# Design review of a minibinder against a CFEM domain-containing protein

Target, a CFEM domain-containing protein from leotiomyceta: MKFSTTMIAIAAAGLASAQLPNVPRCSINCFVSALTSDGCSQLLDFKCHCQKPELVTTITPCVEAACGYNDRVSVSNIVVAQCSSAGHPIDIPPVATKA

Starting minibinder, 91 residues: SKKMAEMLADALALVRLLVFMVGGVAPDLADELMEEVDDIAEKMPGMSKEESVRRMKRIVERVKRETAEYGDKEIENLVRHAEKSIKKIEQ

In silico complex, binder last:
């Protein structure tokens, strides 16, 4: 099953490439806080979010405080994949095993 | 309009995240509510703004009522975001 960005904009399928439901539960509030406060007008507009430096700098410390190592790796992978799909690939520093 | 459709999509996304977070404390409730979220998503292009809001509010109110005993601050925070998003639609 494949969903397109167009289907998200129409709200017809709802489950599209915006895979926020697949993020670890510990990270959900980190994402909501970052995505609602970065000046982008739409929660699901990753073309906008992925161009904001706040995406990484806001989410990273929040996830470090709220999530364990494996969940932090999952968040990093999800953000990289999401931004690549949105046409604005980003680099995220490796997740620290011990800081 | 296009802006209204975007606001509805944003509100539904927050409601979906809320129901997913509920799965950490009340998985059976979350499964039931996720079916309602999916039905709203499927039908939203043909639903009035008022019906969309009513159905999303019903989900949020069920979450508030049925998870209150857990005192989960993360659920409460996400409820606030969902309510704010729905309120924008009503303005």
């Amino acid at each position: 099953m494949k969903f397109s960005t167009t289907m998200i904009a129409i709200a017809a399928a709802g489950l599209a490439s915006a895979q926020l439901p697949n993020v670890p539960r510990c990270s959900i509030n980190c994402f909501v806080s970052a995505l609602t406060s970065d000046g982008c007008s739409q929660l699901l507009d990753f073309k906008c979010h992925c161009q904001k430096p706040e995406l990484v700098t806001t989410i990273t410390p929040c996830v470090e405080a709220a999530c364990g190592y494996n969940d932090r790796v999952s968040v990093s992978n999800i953000v990289v994949a999401q931004c690549s799909s949105a046409g604005h690939p980003i680099d995220i520093p490796p997740v620290a095993t011990k800081a | 309009s296009k802006k209204m459709a975007e606001m509805l999509a944003d509100a539904l996304a927050l409601v979906r995240l809320l129901v997913f977070m509920v799965g950490g404390v009340a998985p059976d409730l979350a499964d039931e509510l996720m079916e309602e979220v999916d039905d709203i998503a499927e039908k939203m292009p043909g639903m009035s703004k008022e019906e969309s809001v009513r159905r999303m509010k019903r989900i949020v109110e069920r979450v508030k009522r049925e998870t209150a005993e857990y005192g989960d601050k993360e659920i409460e925070n996400l409820v606030r975001h969902a309510e704010k998003s729905i309120k924008k639609i009503e303005q």

The site comprised a target helix bearing R25, I28, N29 and V32, a target loop bearing Q42, L43 and L44, and the stretch around target L20 and P21. Binder helix 1 reached all three parts, while binder helix 4 met the target helix. Every structure and every verdict on binding here came from prediction rather than measurement. Below, target residues are marked as such, and all other residues and positions belong to the binder.

## Along the target helix

Step 1 changed M to Q at position 21 and A to V at position 41, and the design was predicted to bind more tightly than the start. Q21 lay against target I28 as the methionine had, and V41, on helix 2, made no stable contact. The binder shifted, bringing E74 against target N29 and L78 against target I28 and N29. This closer seating of helix 4 may explain the gain. Both edits were carried forward.

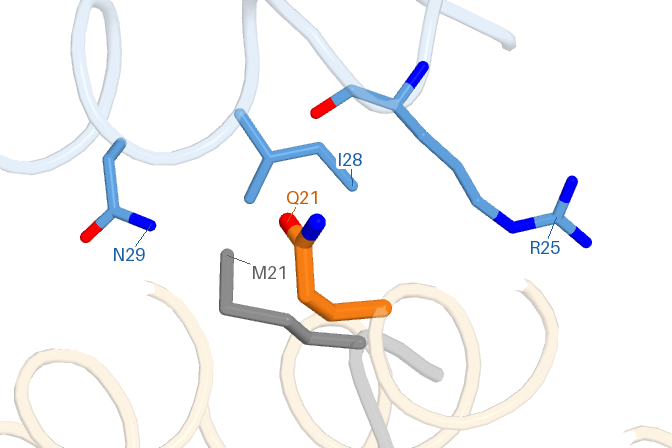
M to Q at position 21, with the old side chain in gray, the new one in orange, and target R25, I28 and N29 in blue. Each close-up shows one of several predicted models, with close polar atoms joined by dashes; a bond that most other predictions lack is treated as absent in the text.

Step 2, V to M at position 41 and H to P at position 81, was predicted to bind worse than the running best and was dropped. H81 had rested on target V32 and T36, whereas proline reached only the valine, and E74 no longer lay against target N29. Position 41 stayed out of the interface, so the likelier cause was proline, which also disrupts helices.

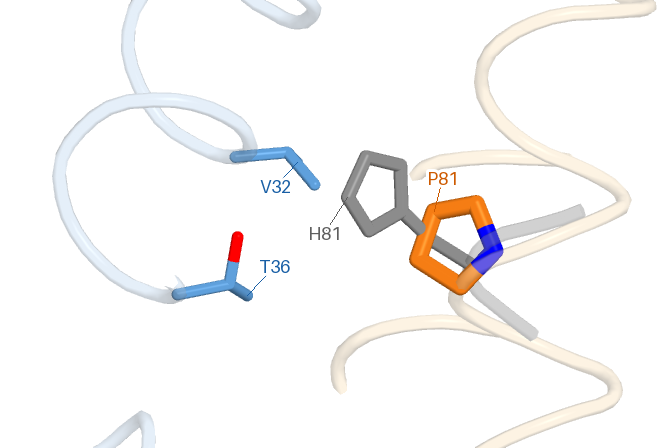
H to P at position 81, beside target V32 and T36.

With F to E at position 20 and K to P at position 73, step 3 was predicted to bind better. E20 gave up the ring's packing against target R25 and I28 but kept the backbone hydrogen bond to that arginine. P73 had no lasting target contact. In the shifted pose, Q21 gained a hydrogen bond to target N29 while E74 lost one. The aromatic ring appeared dispensable, though neither edit could be credited alone. Both entered the running best.

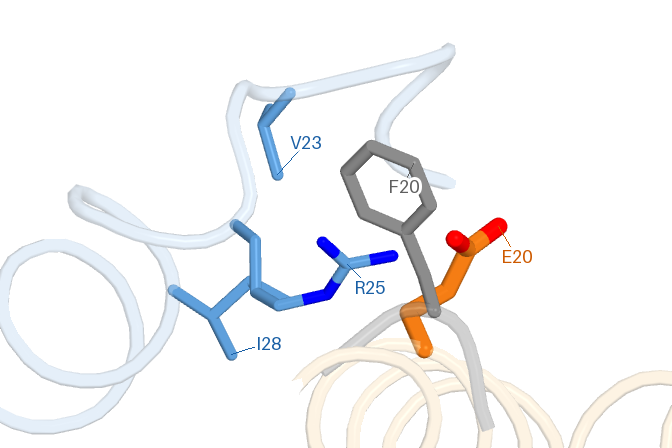
F to E at position 20, with target V23, R25 and I28.

Step 4 combined L to E at position 12 with L to T at position 78 and was predicted to bind far more weakly. L78 had covered target I28, N29 and V32, but the smaller, polar threonine only grazed the valine. Q21 and the E74 backbone lost their hydrogen bonds to target N29. Since L12 had only brushed the target, lost packing at position 78 seemed the larger problem. Neither edit was kept.

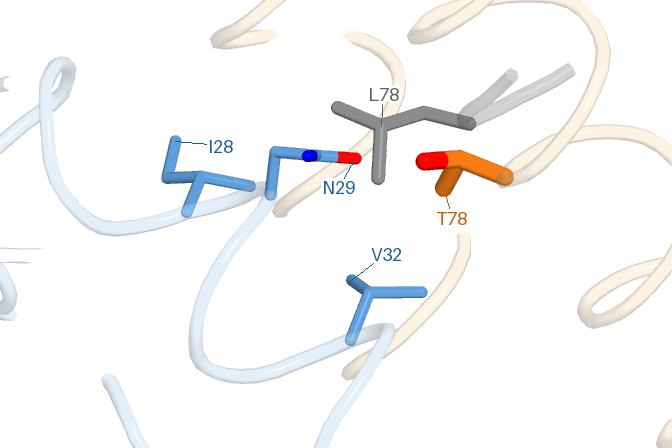
L to T at position 78, facing target I28, N29 and V32.

## Between the target helix and loops

Step 5 changed A to E at position 13 and M to W at position 44, and predicted binding stayed about the same. A13 had touched target L44, and the longer glutamate reached target L43 too. W44 found target A12, where methionine had had no regular partner. The added contacts brought no evident benefit, and the running best stood.

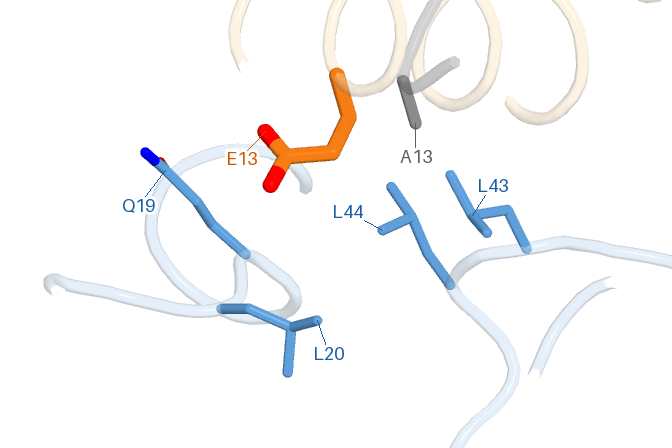
A to E at position 13, among target Q19, L20, L43 and L44.

In step 6, L to I at position 17 and M to F at position 44 gave a design predicted to bind much worse. Position 17 moved from target I28 to target L20 and V32, and F44 met target A11 and L15. Meanwhile D10 and A13 lost their hold on target L44, and Q21 its bond to target N29. Either isoleucine's branching near the backbone or the new ring may have displaced helix 1. Both edits were discarded.

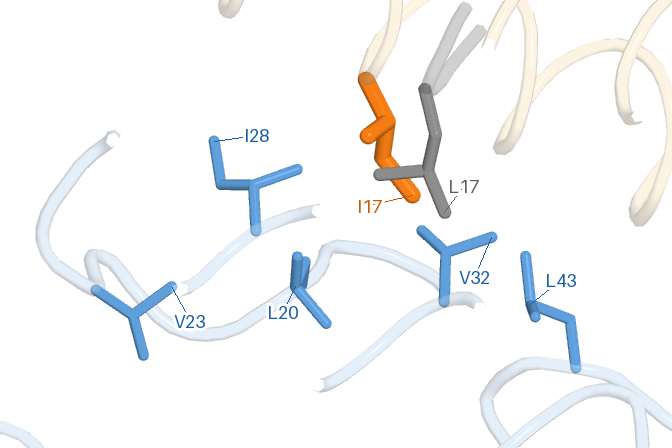
L to I at position 17, with target L20, V23, I28, V32 and L43.

Step 7 paired L to E at position 12 with H to R at position 81 and was predicted to bind more weakly. Arginine stayed on target V32 and replaced packing against target T36 with a hydrogen bond. E12 lost leucine's faint contact with target L15 and Q19, and D10 lost its bond to the backbone of target L44. The new hydrogen bond apparently did not cover these costs, and the pair was dropped.

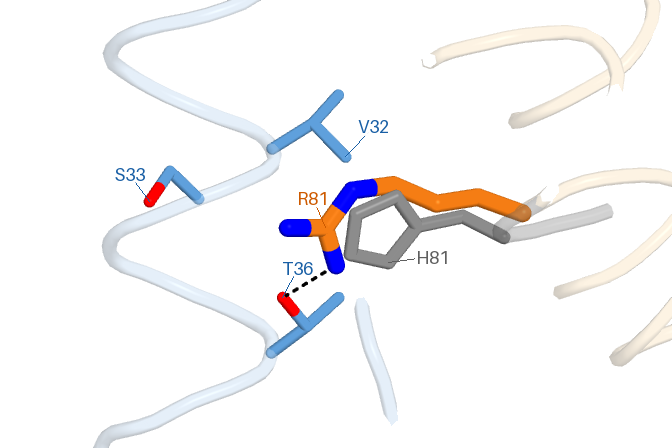
H to R at position 81, near target V32, S33 and T36.

## The target's Q42 to L44 loop

Step 8, E to D at position 6 and E to P at position 74, was predicted to bind far worse and was set aside. D6 hydrogen-bonded to target Q42, which E6 had hardly reached. P74, however, lay against target R25, giving up the packing and backbone hydrogen bond with target N29. D10, L17 and E20 also lost contacts as the binder moved, although Q21 gained some. Proline plausibly disturbed the backbone that seated helix 4.

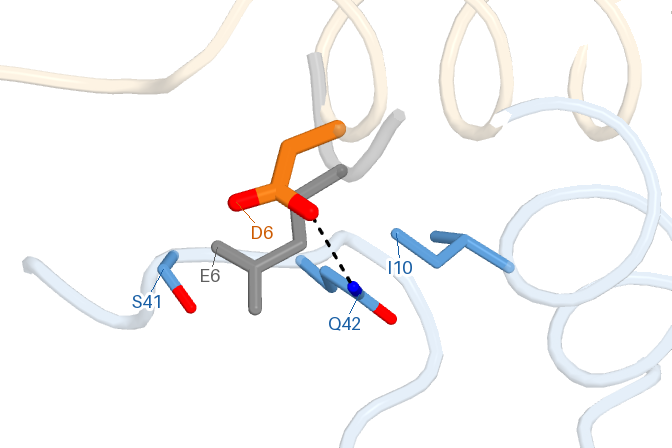
E to D at position 6, with target I10, S41 and Q42.

After D to S at position 10 and G to N at position 23, the step 9 design was predicted to bind more weakly. D10 had lain against target Q42 and L43 and hydrogen-bonded to the backbone of target L43 and L44, a role that suits a carboxylate facing backbone NH groups. Serine offered only a bond to target Q42, and Q21 lost its bond to target N29. Position 23 remained marginal, which pointed to the aspartate's removal. Neither edit was retained.

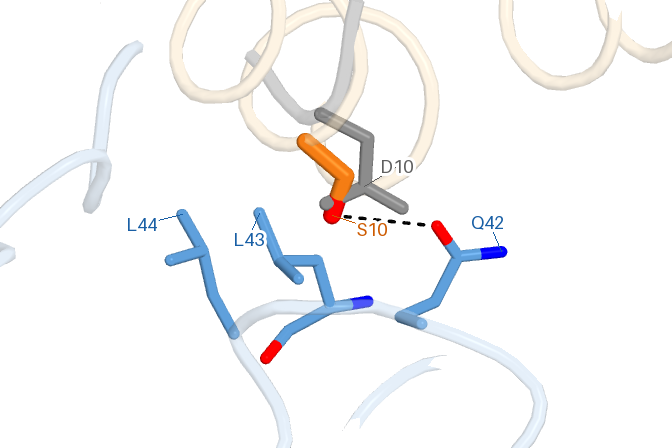
D to S at position 10, beside target Q42, L43 and L44.

Step 10 changed A to Y at position 5 and D to L at position 10, and the result was predicted to bind much more weakly. No reliable pose emerged, so the new contacts could not be read. A leucine side chain cannot make aspartate's hydrogen bonds to the loop, though a bulky tyrosine where A5 had skimmed target L15 may also have mattered. The running best was unchanged.

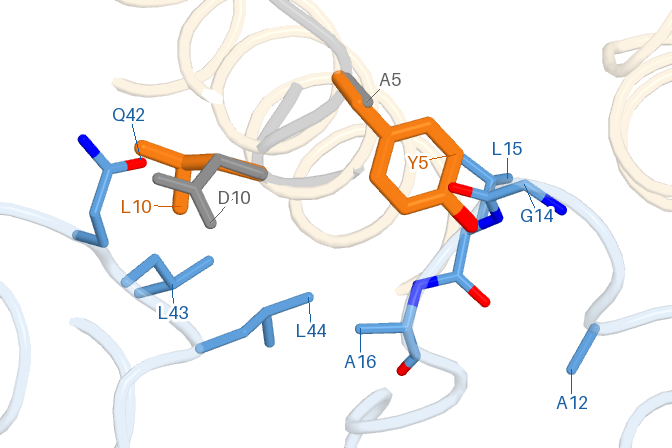
D to L at position 10 and A to Y at position 5, laid onto the earlier design's pose near target L15, Q42, L43 and L44.

With A to N at position 9 and D to H at position 10, step 11 was predicted to bind far worse. N9 gained a hydrogen bond to target Q42, and histidine kept much of aspartate's role but missed the backbone of target L44. Further along, L14, E20 and Q21 lost contacts with target V32, R25 and N29, respectively. Accommodating the new residues at the loop seemed to pull helix 1 off the target helix. The pair was rejected.

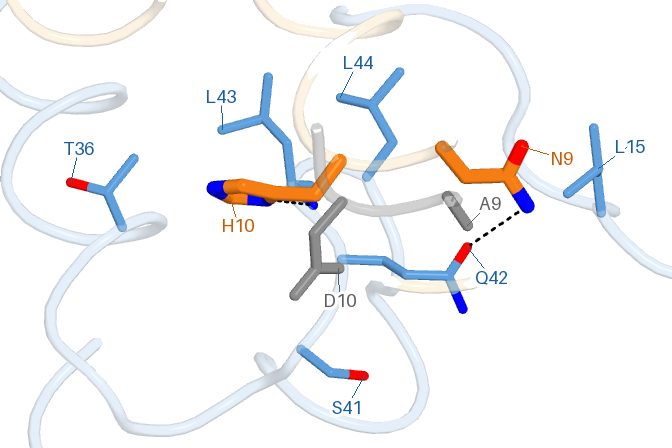
D to H at position 10 and A to N at position 9, with target S41, Q42, L43 and L44.

## Around target I28 and N29

Step 12 changed L to F at position 17 and L to V at position 78 and was predicted to bind much worse. Both leucines had rested on target I28, and the variant could not be placed with confidence. A larger ring on one helix and a shorter side chain on the other may have spoiled the fit, but no contacts were available to confirm this. Both leucines stayed.

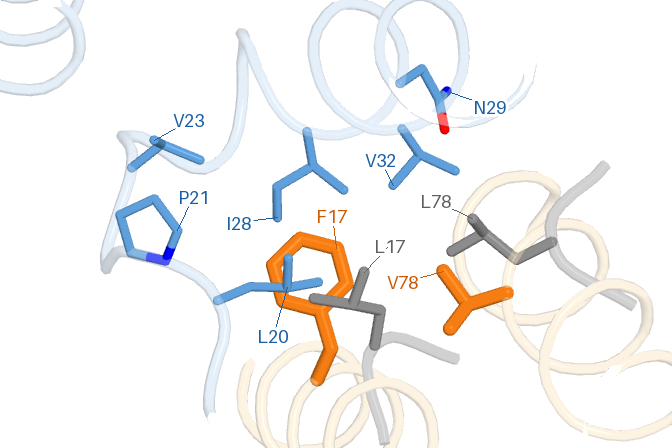
L to F at position 17 and L to V at position 78, with target L20, I28, N29 and V32.

The step 13 design, with A to G at position 13 and Q to V at position 21, was predicted to bind far more weakly. Its pose was too uncertain to interpret. Glycine removed the methyl group that had touched target L44 and tends to loosen helices, while valine could not replace glutamine's hydrogen bond to target N29. Either could have been responsible, and neither was kept.

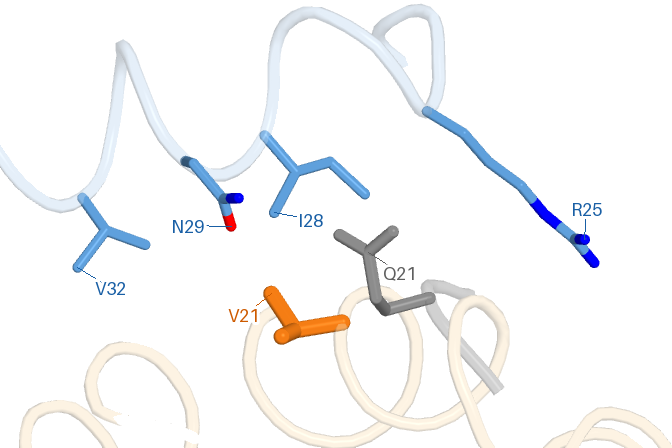
Q to V at position 21, near target R25, I28, N29 and V32.

Step 14, E to N at position 6 and E to R at position 20, was predicted to bind about as well as the running best. N6 hydrogen-bonded to target Q42. R20 kept the backbone bond to target R25, lay against target I28, and bonded to target N22 and the backbone of target V23. Q21 lost its bond to target N29, perhaps offsetting these additions. The edits were not adopted.

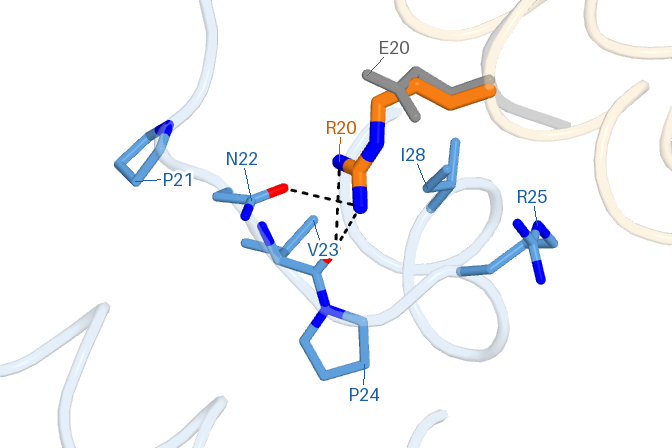
E to R at position 20, with target N22, V23, R25 and I28.

Changing E to R at both positions 6 and 74 in step 15 left predicted binding essentially level. R6 settled against target Q42, and R74 reproduced glutamate's packing and backbone hydrogen bond with target N29. Tolerance of reversed charge suggested that position 74 worked mainly through its backbone, consistent with step 8. The running best kept its glutamates.

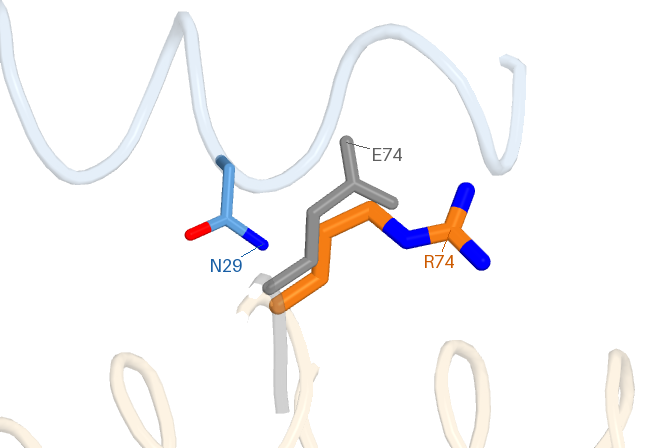
E to R at position 74, beside target N29.

Step 16 joined L to T at position 78 with H to W at position 81 and was predicted to bind far worse. Threonine again scarcely reached target V32, and tryptophan left that valine to rest only on target T36. N77 and the E74 backbone lost their bonds to target N29. A different E74 bond to that asparagine and a salt bridge from E20 to target R25 apparently could not replace the lost packing. Both edits were dropped.

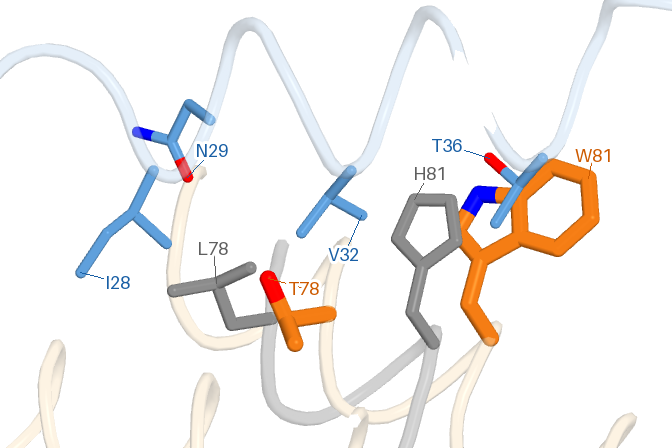
L to T at position 78 and H to W at position 81, facing target I28, N29, V32 and T36.

## Across the binding faces of helices 1 and 4

In step 17, D to V at position 10 and A to Y at position 13 produced a design predicted to bind much more weakly. Tyrosine spread over target L20, P21, L43 and L44 and bonded to the backbone of target P21. Valine touched target L43 and L44 but made none of aspartate's hydrogen bonds. Those bonds may have been worth more than the added surface. The running best stood.

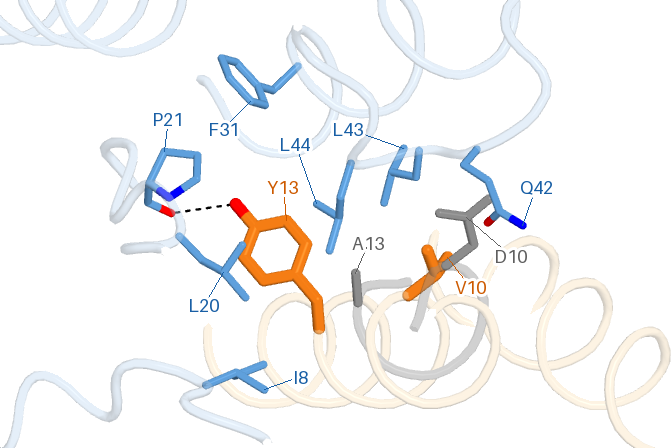
A to Y at position 13 and D to V at position 10, with target L20, P21, L43 and L44.

Step 18 changed E to V at position 6 and L to E at position 78, and the design was predicted to bind worse. V6 lay against target Q42. E78 still reached target I28 and V32 and hydrogen-bonded to target N29, while E74 lost its backbone bond there. Glutamate's length may have preserved some packing, at the cost of placing charge against nonpolar residues. Neither edit was carried forward.

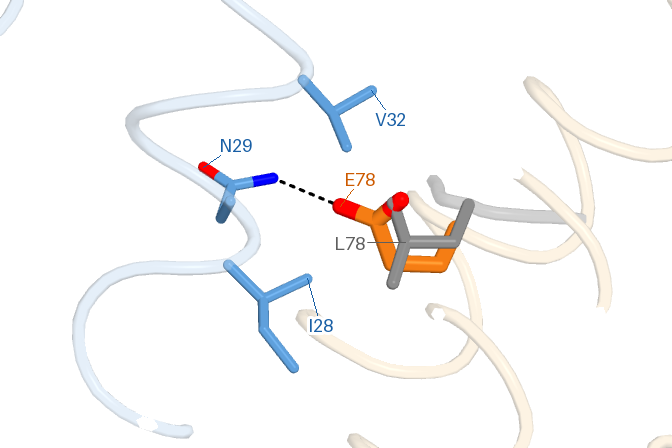
L to E at position 78, against target I28, N29 and V32.

With L to A at position 17 and V to A at position 41, step 19 was predicted to bind more tightly. Where leucine had pressed on target I28, alanine only grazed target L20 and I28. Position 41, back to its starting residue, lost a faint contact with target Q19. The binder shifted so that E6 met target Q42 and A9 met target A18. Less bulk may have let helix 1 settle differently, though the edits were not tested separately. Both were kept.

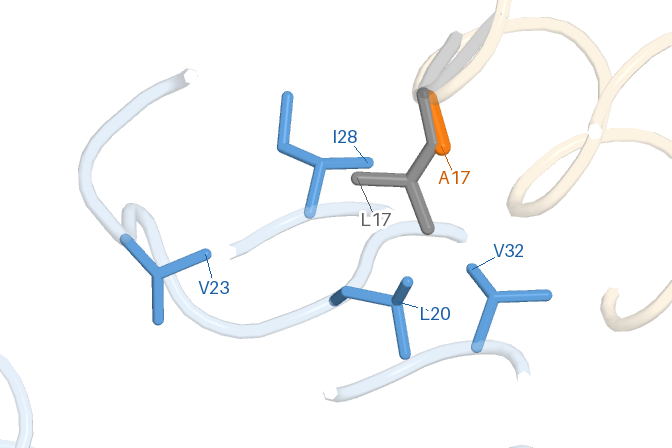
L to A at position 17, with target L20, V23, I28 and V32.

## The whole interface

The best design overall came from step 19: SKKMAEMLADALALVRALVEQVGGVAPDLADELMEEVDDIAEKMPGMSKEESVRRMKRIVERVKRETAEYGDPEIENLVRHAEKSIKKIEQ

It was predicted to bind far more tightly than the start, with a confidently modelled interface. Its net edits were L to A at position 17, F to E at position 20, M to Q at position 21 and K to P at position 73.

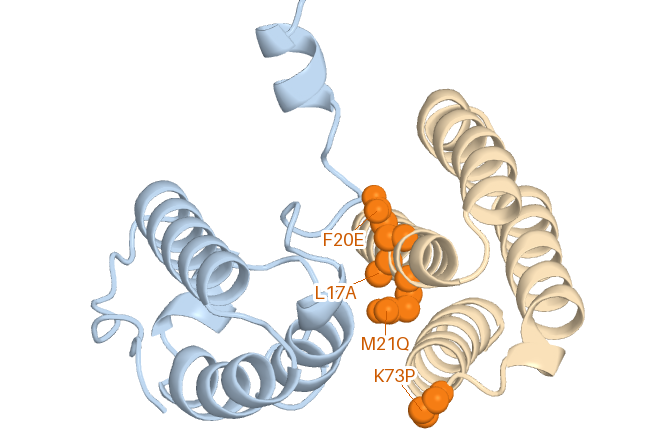
The final complex, with the target in pale blue, the binder in pale orange, and side chains that differ from the start as orange spheres.

Because edits came in pairs, preferences at single positions remained inferences. The predictions most consistently favored aspartate at position 10, bonding to the backbone of target L43 and L44, and leucine at position 78, covering target I28, N29 and V32. They also favored histidine at position 81 against target V32 and T36, and hydrogen bonds to target N29 from Q21, N77 and the backbone of position 74. Small alanines suited positions 13 and 17, beside the unedited L14, which bridged target V32 and L43. A9, L12 and R16 lined the edge at target A18 and Q19.

Positions 6, 20 and 74 tolerated either charge. The predictions disfavored replacing D10, short branched or charged residues at position 78, isoleucine or phenylalanine at position 17, proline at positions 74 and 81, and possibly glutamate at position 12. Overall, they favored holding the target's loop backbone and helix together over adding contacts at the expense of either.